Scientist: The target is a T7SS effector LXG polymorphic toxin from Eubacteriales, possibly just one domain of it.

Target sequence: MKLLPMGIGGDVHEGALCKRLHIYIDKTISQLEQIHTQVKNIQKSIEAIIALEDAFKGKTANSIRTFYQEVHMPFLLFLEGFIMN

Starting binder: MDEKKLKELKIAADFAEKFNKKAKKAIIKAMKDAENSPDEDSEEEMEILKAELNVAKQFEKLFKSVKKFLKDVKEFEKEVS

Predicted starting complex, target first:
């Protein structure tokens, strides 16, 4: 809502709000870029783990792999979809 | 920002974080077991476990970044309302 009581300066307050909005937007974009980079790095690390498990044997400790496939990977895909918005 | 999407992100992140804590504990226990009772595959298993622990730690950093993002969005919305 831009209908503020006209105190001292009037339009000075609107200019300050526009500047703060630009700072907020820039900060938010930077945070989302950092998060996206973190997601990509984790995806690469998980792919490397799966490749190691396949190369060494098909029967390593499987319960931990289930955590990554059933919870972690869906969360990363959800988060990536959120960022692309 | 869509408020519904922000709520969905928080719920998903909290859920994933809870499971990541369980996974990290299980990985650490498996590493201790492999150290204390080595077998034929212990070297290979340890390398996989170390890589899995690294991923769990990367997730911890990710959850912190997501929480800060959500906090900063909420703080700004409060400031402009």
């Amino acid at each position: 809502m831009k209908l503020l009581p006209m105190g001292i300066g009037g339009d000075v307050h609107e200019g300050a709000l526009c500047k703060r909005l630009h700072i907020y937007i820039d900060k938010t974009i930077s945070q989302l870029e950092q998060i996206h980079t973190q997601v990509k790095n984790i995806q690469k690390s998980i792919e490397a783990i799966i490749a190691l498990e396949d190369a060494f044997k098909g029967k390593t400790a499987n319960s931990i792999r289930t955590f990554y496939q059933e919870v972690h990977m869906p969360f990363l895909l959800f988060l990536e979809g959120f960022i692309m918005n | 920002m869509d408020e519904k999407k922000l709520k969905e992100l928080k719920i998903a992140a909290d859920f994933a974080e809870k499971f990541n804590k369980k996974a990290k504990k299980a990985i650490i226990k498996a590493m201790k077991d492999a150290e204390n009772s080595p077998d034929e595959d212990s070297e290979e298993e340890m390398e996989i476990l170390k890589a899995e622990l690294n991923v769990a730690k990367q997730f911890e950093k990710l959850f912190k970044s997501v929480k800060k993002f959500l906090k900063d969005v909420k703080e700004f919305e409060k400031e402009v309302s």

Colleague: All structures and binding outcomes here are computed predictions, not measurements.

Scientist: Does the binder variant V55G+F76T bind more poorly than the starting design, our reference?

Colleague: Yes, far more poorly, the predictions say. Binder V55 nestles against target S45, I46, I49 and Y68, whereas glycine only grazes Y68. Threonine at 76 keeps target Y24 but loses L21. Both substitutions remove hydrophobic bulk, which probably explains the drop.

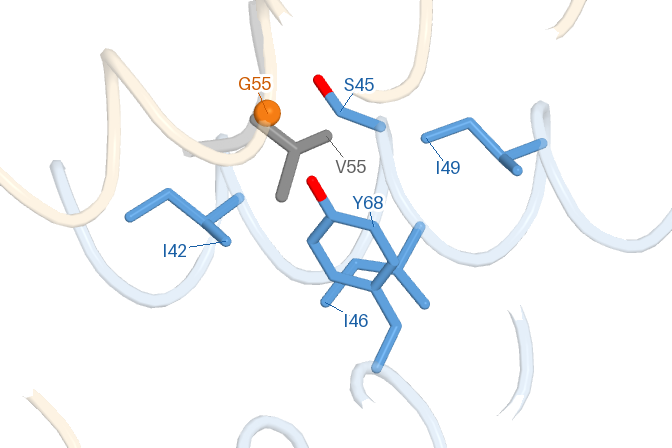
V55G near target S45, I46, I49 and Y68, with the old side chain gray, the new one orange and target residues blue. Throughout, dashed lines are the polar contacts of just the one model drawn; the description keeps to bonds found in a majority of the models.

Scientist: Does K5R+F15V+Q58L+L62S tighten or loosen the modelled complex?

Colleague: It loosens it. Binder L62 lies against target Q38, V39, I42 and L79, a largely greasy patch that small, polar serine hardly reaches. V15 loses target V71, and L58 cannot hydrogen-bond to target S45. R5 gains a hydrogen bond to the backbone of target F82, apparently too little compensation.

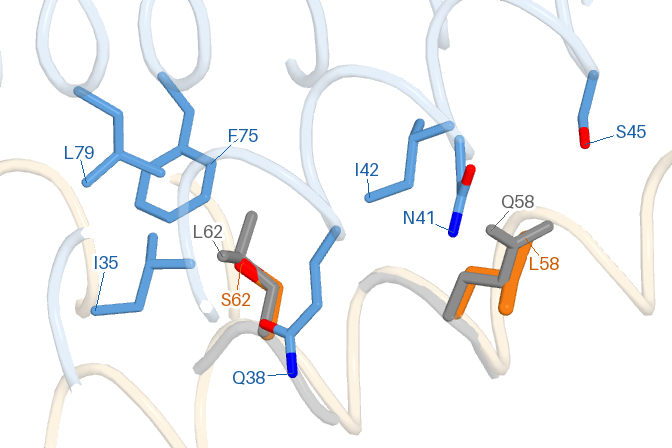
L62S and Q58L near target Q38, I42, S45 and L79.

Scientist: Would binding suffer with E52K+S65N?

Colleague: No, it is predicted to hold steady. Binder E52 sits near the like-charged target E53, and lysine turns that into a salt bridge. N65 hydrogen-bonds to target Q38, as serine does. The better charge match brings no clear gain here.

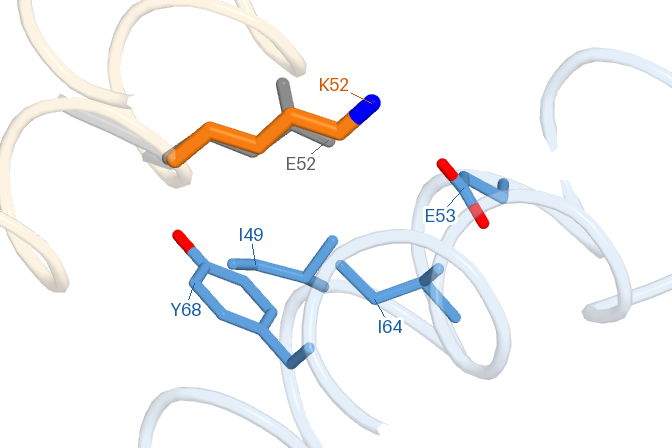
E52K near target I49, E53, I64 and Y68.

Scientist: Is L6M+E8Q+A23R+F69Q a stronger or weaker candidate?

Colleague: Weaker, by prediction. The ring of binder F69 touches target T28, Q31, L32 and F82, while glutamine keeps only Q31. R23 loses alanine's contact with target F67. Those losses plausibly outweigh Q8 reaching target F78, while M6 simply keeps target F82.

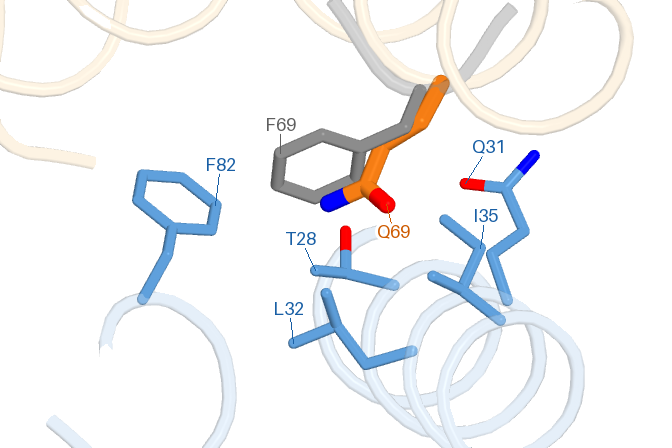
F69Q near target T28, Q31, L32 and F82.

Scientist: Does V55I+E79Q bind more tightly than the reference?

Colleague: No, less tightly in the model. Isoleucine at binder position 55 meets the same target residues as valine, so its extra bulk finds no new partner. Neutral Q79 gives up the salt bridge to target R20. Either could be responsible.

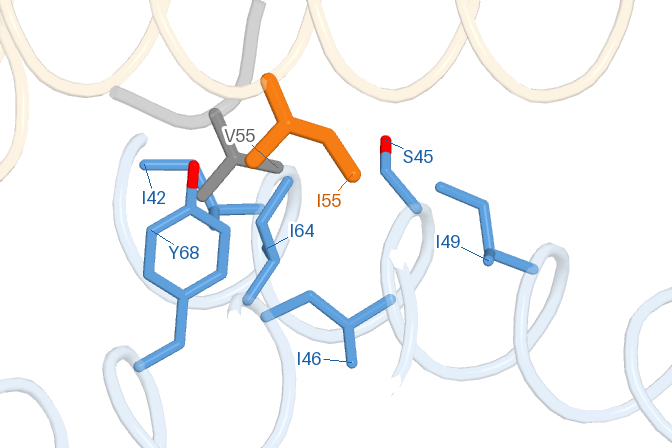
V55I near target S45, I46, I49 and Y68.

Scientist: Is S65N alone expected to raise or lower affinity?

Colleague: It is expected to do neither. Serine and asparagine are both small and polar, and either can hydrogen-bond to target Q38.

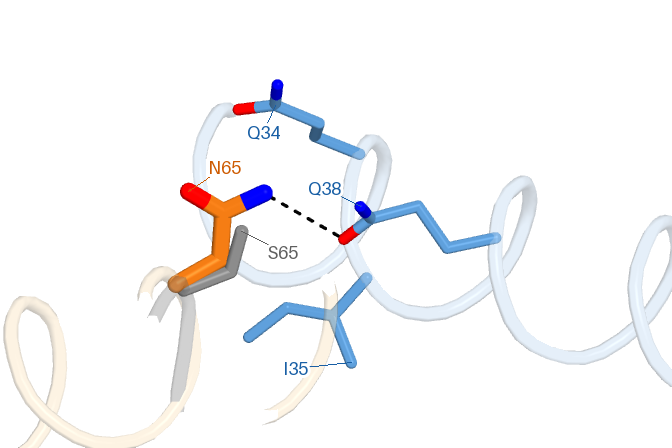
S65N near target Q34, I35 and Q38.

Scientist: Is A13T+A23T+E52K+S65N a poorer binder than the reference?

Colleague: No, it is predicted to bind more strongly, and it becomes the reference. On the binder's first helix, T13 keeps alanine's contact with target F75, while T23 keeps target F67 and adds H72. K52 again pairs with target E53, and N65 with Q38. Since E52K+S65N is neutral by itself, I infer that one or both threonines contribute, perhaps by filling space beside the target's rings.

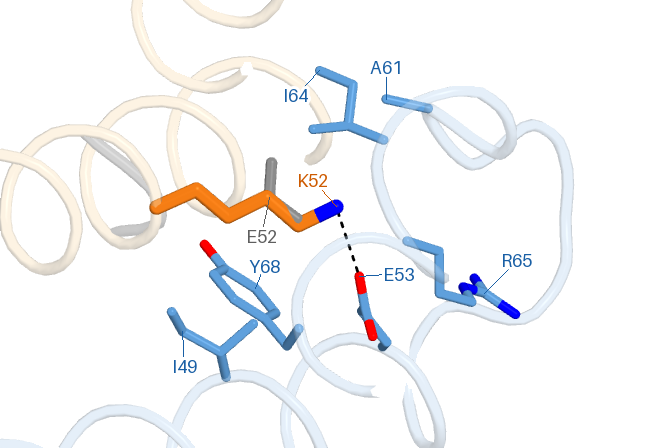
E52K near target I49, E53, I64 and Y68.

Scientist: What does F59V+K61H+V73I+F76L do to the modelled complex?

Colleague: It loosens it greatly. Valine at binder position 59 keeps target I42 and H72 but no longer reaches L76. Leucine at 76 trades target Y24 for I25. I73 gains target T28, and position 61 stays peripheral. Losing both aromatic rings is the likeliest cost.

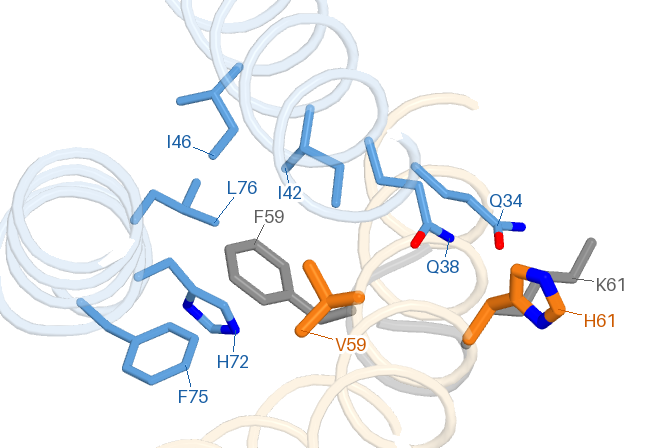
F59V and K61H near target Q38, I42, H72 and L76.

Scientist: Would I27V hurt binding?

Colleague: No, predicted binding improves, so it is carried forward. Binder I27 only skims target I64 in the reference, whereas the shorter valine settles against it. Binder T23 also gains target Y68, and F59 gains I46, though some first-helix contacts disappear. The smaller side chain may let the helices seat better.

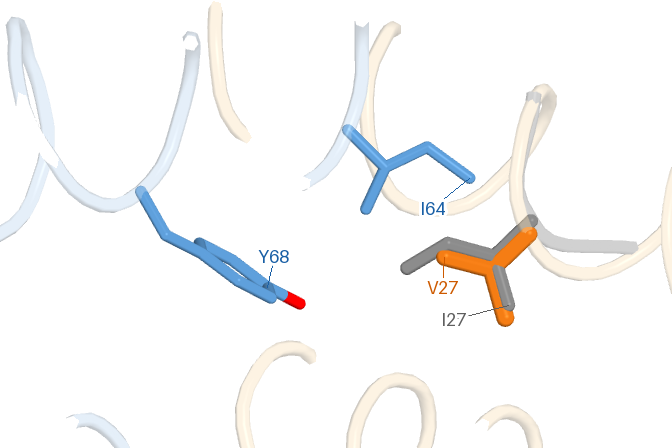
I27V near target I64 and Y68.

Scientist: Would D41S+L62F make a stronger or weaker candidate?

Colleague: Much weaker, the model suggests. S41 loses aspartate's contact with target F56. F62 touches more of the target than leucine, adding I35, F75 and L76, but binder A12, T13 and T23 each lose a contact. The ring may be too bulky and displace the first helix.

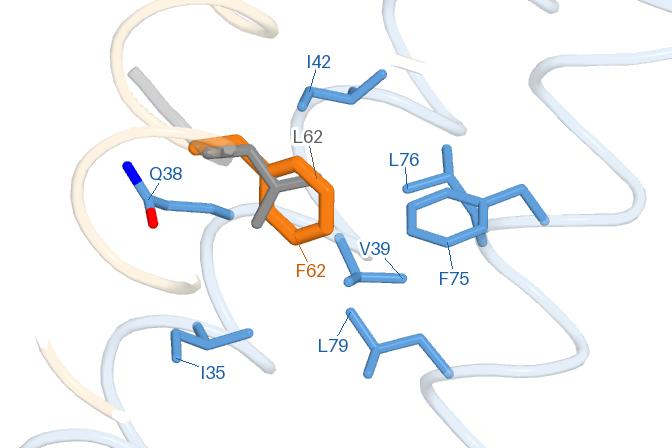
L62F near target I35, V39, I42, F75, L76 and L79.

Scientist: Does K68Q give tighter binding?

Colleague: No, predicted binding is looser. Binder K68 lies near target K27, and glutamine removes that like-charge pairing while just brushing target Q31. The contacts do not explain the decline.

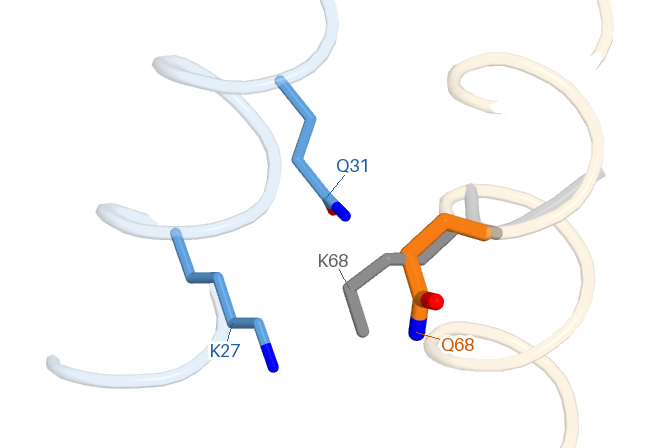
K68Q near target K27 and Q31.

Scientist: Should F19S+V66I enhance or reduce affinity?

Colleague: It is expected to reduce it. Binder F19 rests on target F67 and V71, but serine keeps only V71, and nearby A26 and V27 lose target I64. I66 adds target F75 to valine's I35 and L79. I suspect the missing ring weakens the first helix's hold.

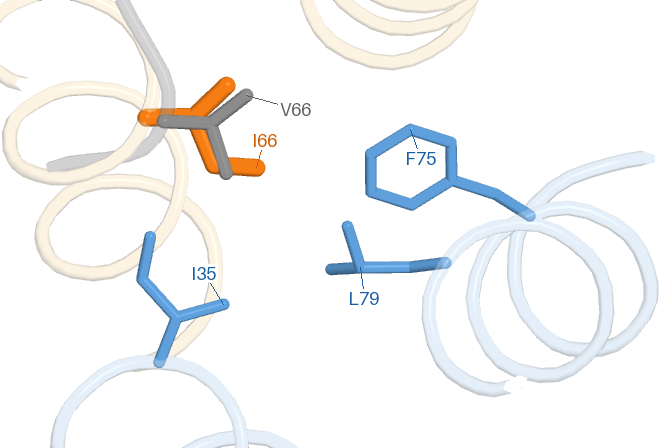
V66I near target I35, F75 and L79.

Scientist: Does V73N bind more poorly than the reference?

Colleague: Yes, according to the prediction. Valine and asparagine at binder position 73 both make only glancing contact with target Y24, so the new amide finds no hydrogen bond with the target here. Contacts elsewhere shift both ways, leaving the cause unclear.

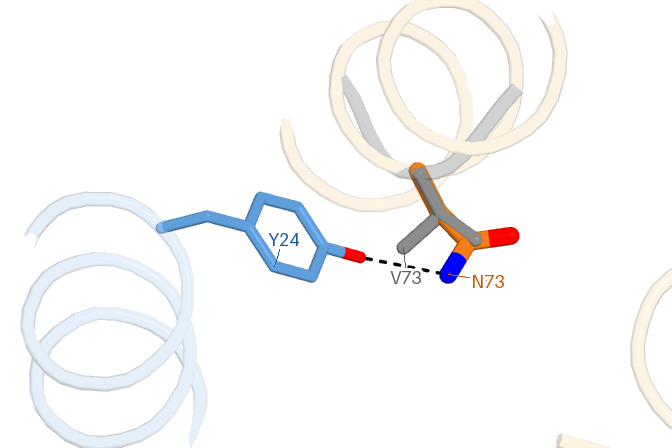
V73N near target Y24.

Scientist: Does A12F+F19N+N20S+F69L tighten or loosen the complex?

Colleague: It loosens the modelled complex considerably. Leucine at binder position 69 touches target Q31 and I35 but loses T28, L32 and F82, echoing the glutamine variant. N19 still meets target F67 and V71, though without an aromatic face. F12 adds target P74, and S20 preserves the hydrogen bond to target H72. The lost rings are plausible causes, but neither is isolated.

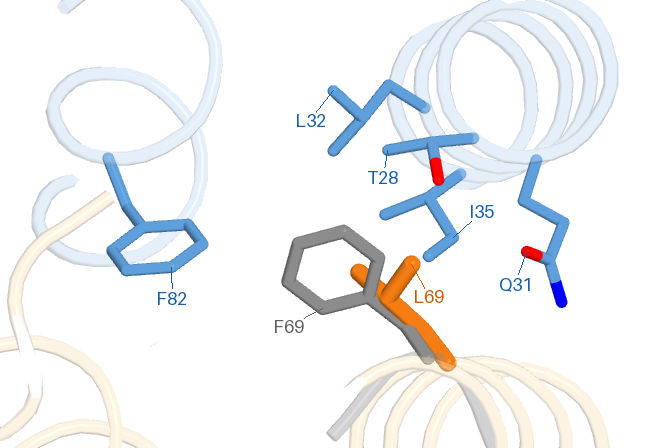
F69L near target T28, Q31, L32, I35 and F82.

Scientist: If we combine F63L+V73N, does binding suffer?

Colleague: No, it is predicted to improve, and this is the new reference. Leucine at binder position 63 keeps the contact with target F75, which binder F59 now reaches too. N73 now hydrogen-bonds to target Y24. Since V73N alone does worse, the smaller leucine may permit a fit that suits the asparagine. We have no variant with F63L alone.

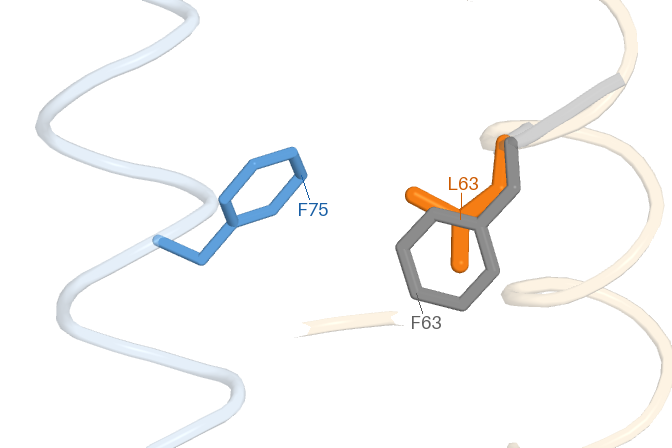
F63L near target F75.

Scientist: Is K5R+T23Q+L62F+E79D a stronger or weaker prospect?

Colleague: Far weaker, as modelled. The shorter D79 loses the salt bridge to target R20, Q23 loses target H72, and R5 keeps target F82. F62 again spreads onto target F75 and L76 while binder A12 loses target F78. That fits the idea of crowding, although L62F never appears alone.

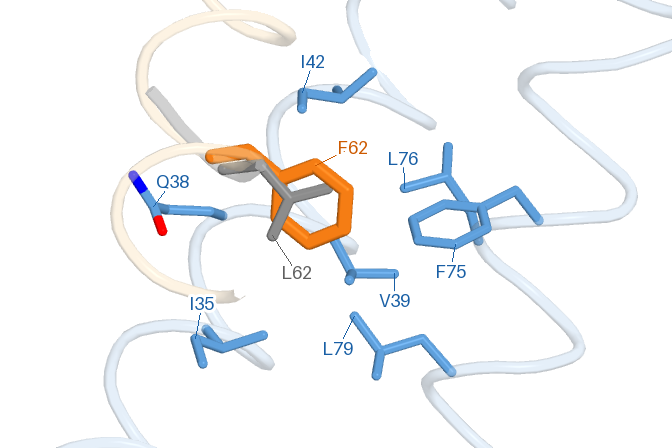
L62F near target I35, V39, I42, F75, L76 and L79.

Scientist: Does L9Q+L63Y+K68L+E79L bind more tightly than the reference?

Colleague: No, much less tightly by prediction. Polar Q9 shifts from target F82 to F78, and the larger Y63 leaves target F75. L79 cannot form the salt bridge to target R20, and binder N20 loses its hydrogen bond to target H72. L68 removes the like charge beside target K27, but the combined losses presumably dominate.

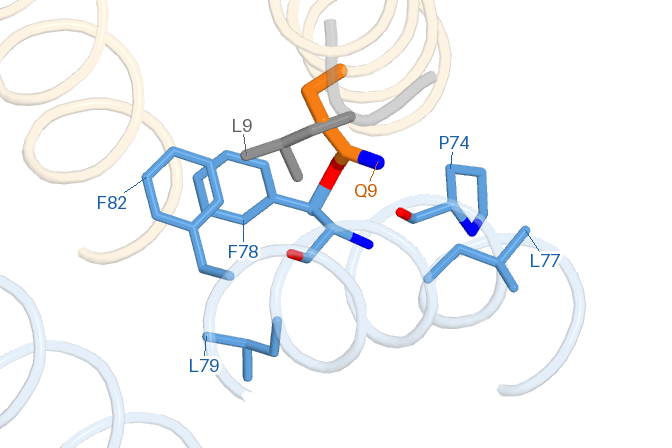
L9Q near target F78, L79 and F82.

Scientist: Is E44D expected to enhance or reduce affinity?

Colleague: Neither; predicted affinity is about the same, so the reference stays. Aspartate retains the charge and still leans on target F56, suggesting that this position tolerates a shorter side chain.

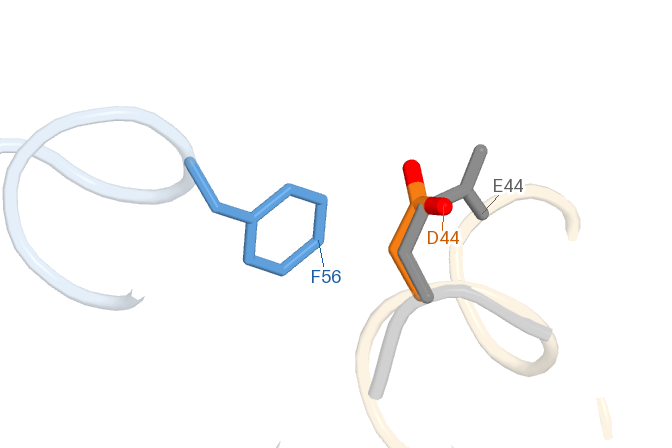
E44D near target F56.

Scientist: Which design is best overall?

Colleague: The one carrying A13T+A23T+I27V+E52K+F63L+S65N+V73N. It is predicted to bind far better than the start, with a confidently modelled interface.

Final binder: MDEKKLKELKIATDFAEKFNKKTKKAVIKAMKDAENSPDEDSEEEMEILKAKLNVAKQFEKLLKNVKKFLKDNKEFEKEVS

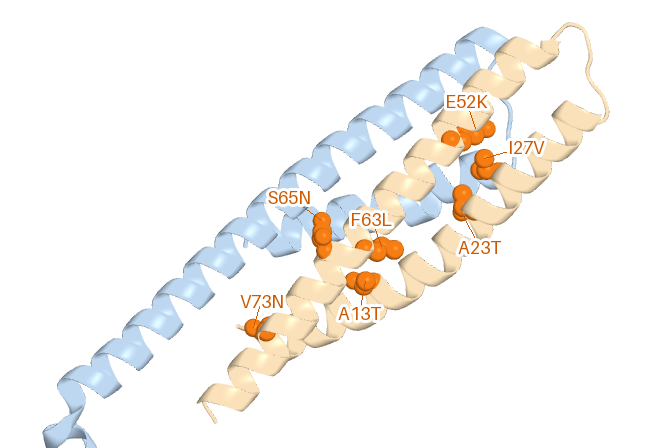
The whole final complex, with the target pale blue, the binder pale orange and side chains that differ from the start as orange spheres.

Scientist: So what does this target want from a binder?

Colleague: The predictions favor two helices covering its hydrophobic surface with well-sized side chains. On the binder's second helix, that means V55 against target I46, I49 and Y68, F59 against I42, H72 and L76, and L62 against V39, I42 and L79. Farther along, binder F69 covers target L32 and F82, and binder F76 covers L21 and Y24. On the first helix, they favor an aromatic F19 and a compact T23 by target F67, and valine at 27 by target I64.

Among polar contacts, they favor glutamate at binder position 79, long enough to reach target R20. The best design also pairs binder D72 and K52 with target K27 and E53, and binder N20, N65 and N73 with target H72, Q38 and Y24. N73 is favored only alongside L63.

They argue against shrinking the aromatic residues at binder positions 19, 59, 69 and 76, hollowing out 55 or 62, or putting phenylalanine at 62, though that evidence comes from combined substitutions. Neutralizing binder K68 is also disfavored, a reminder that removing an apparent repulsion need not improve predicted binding.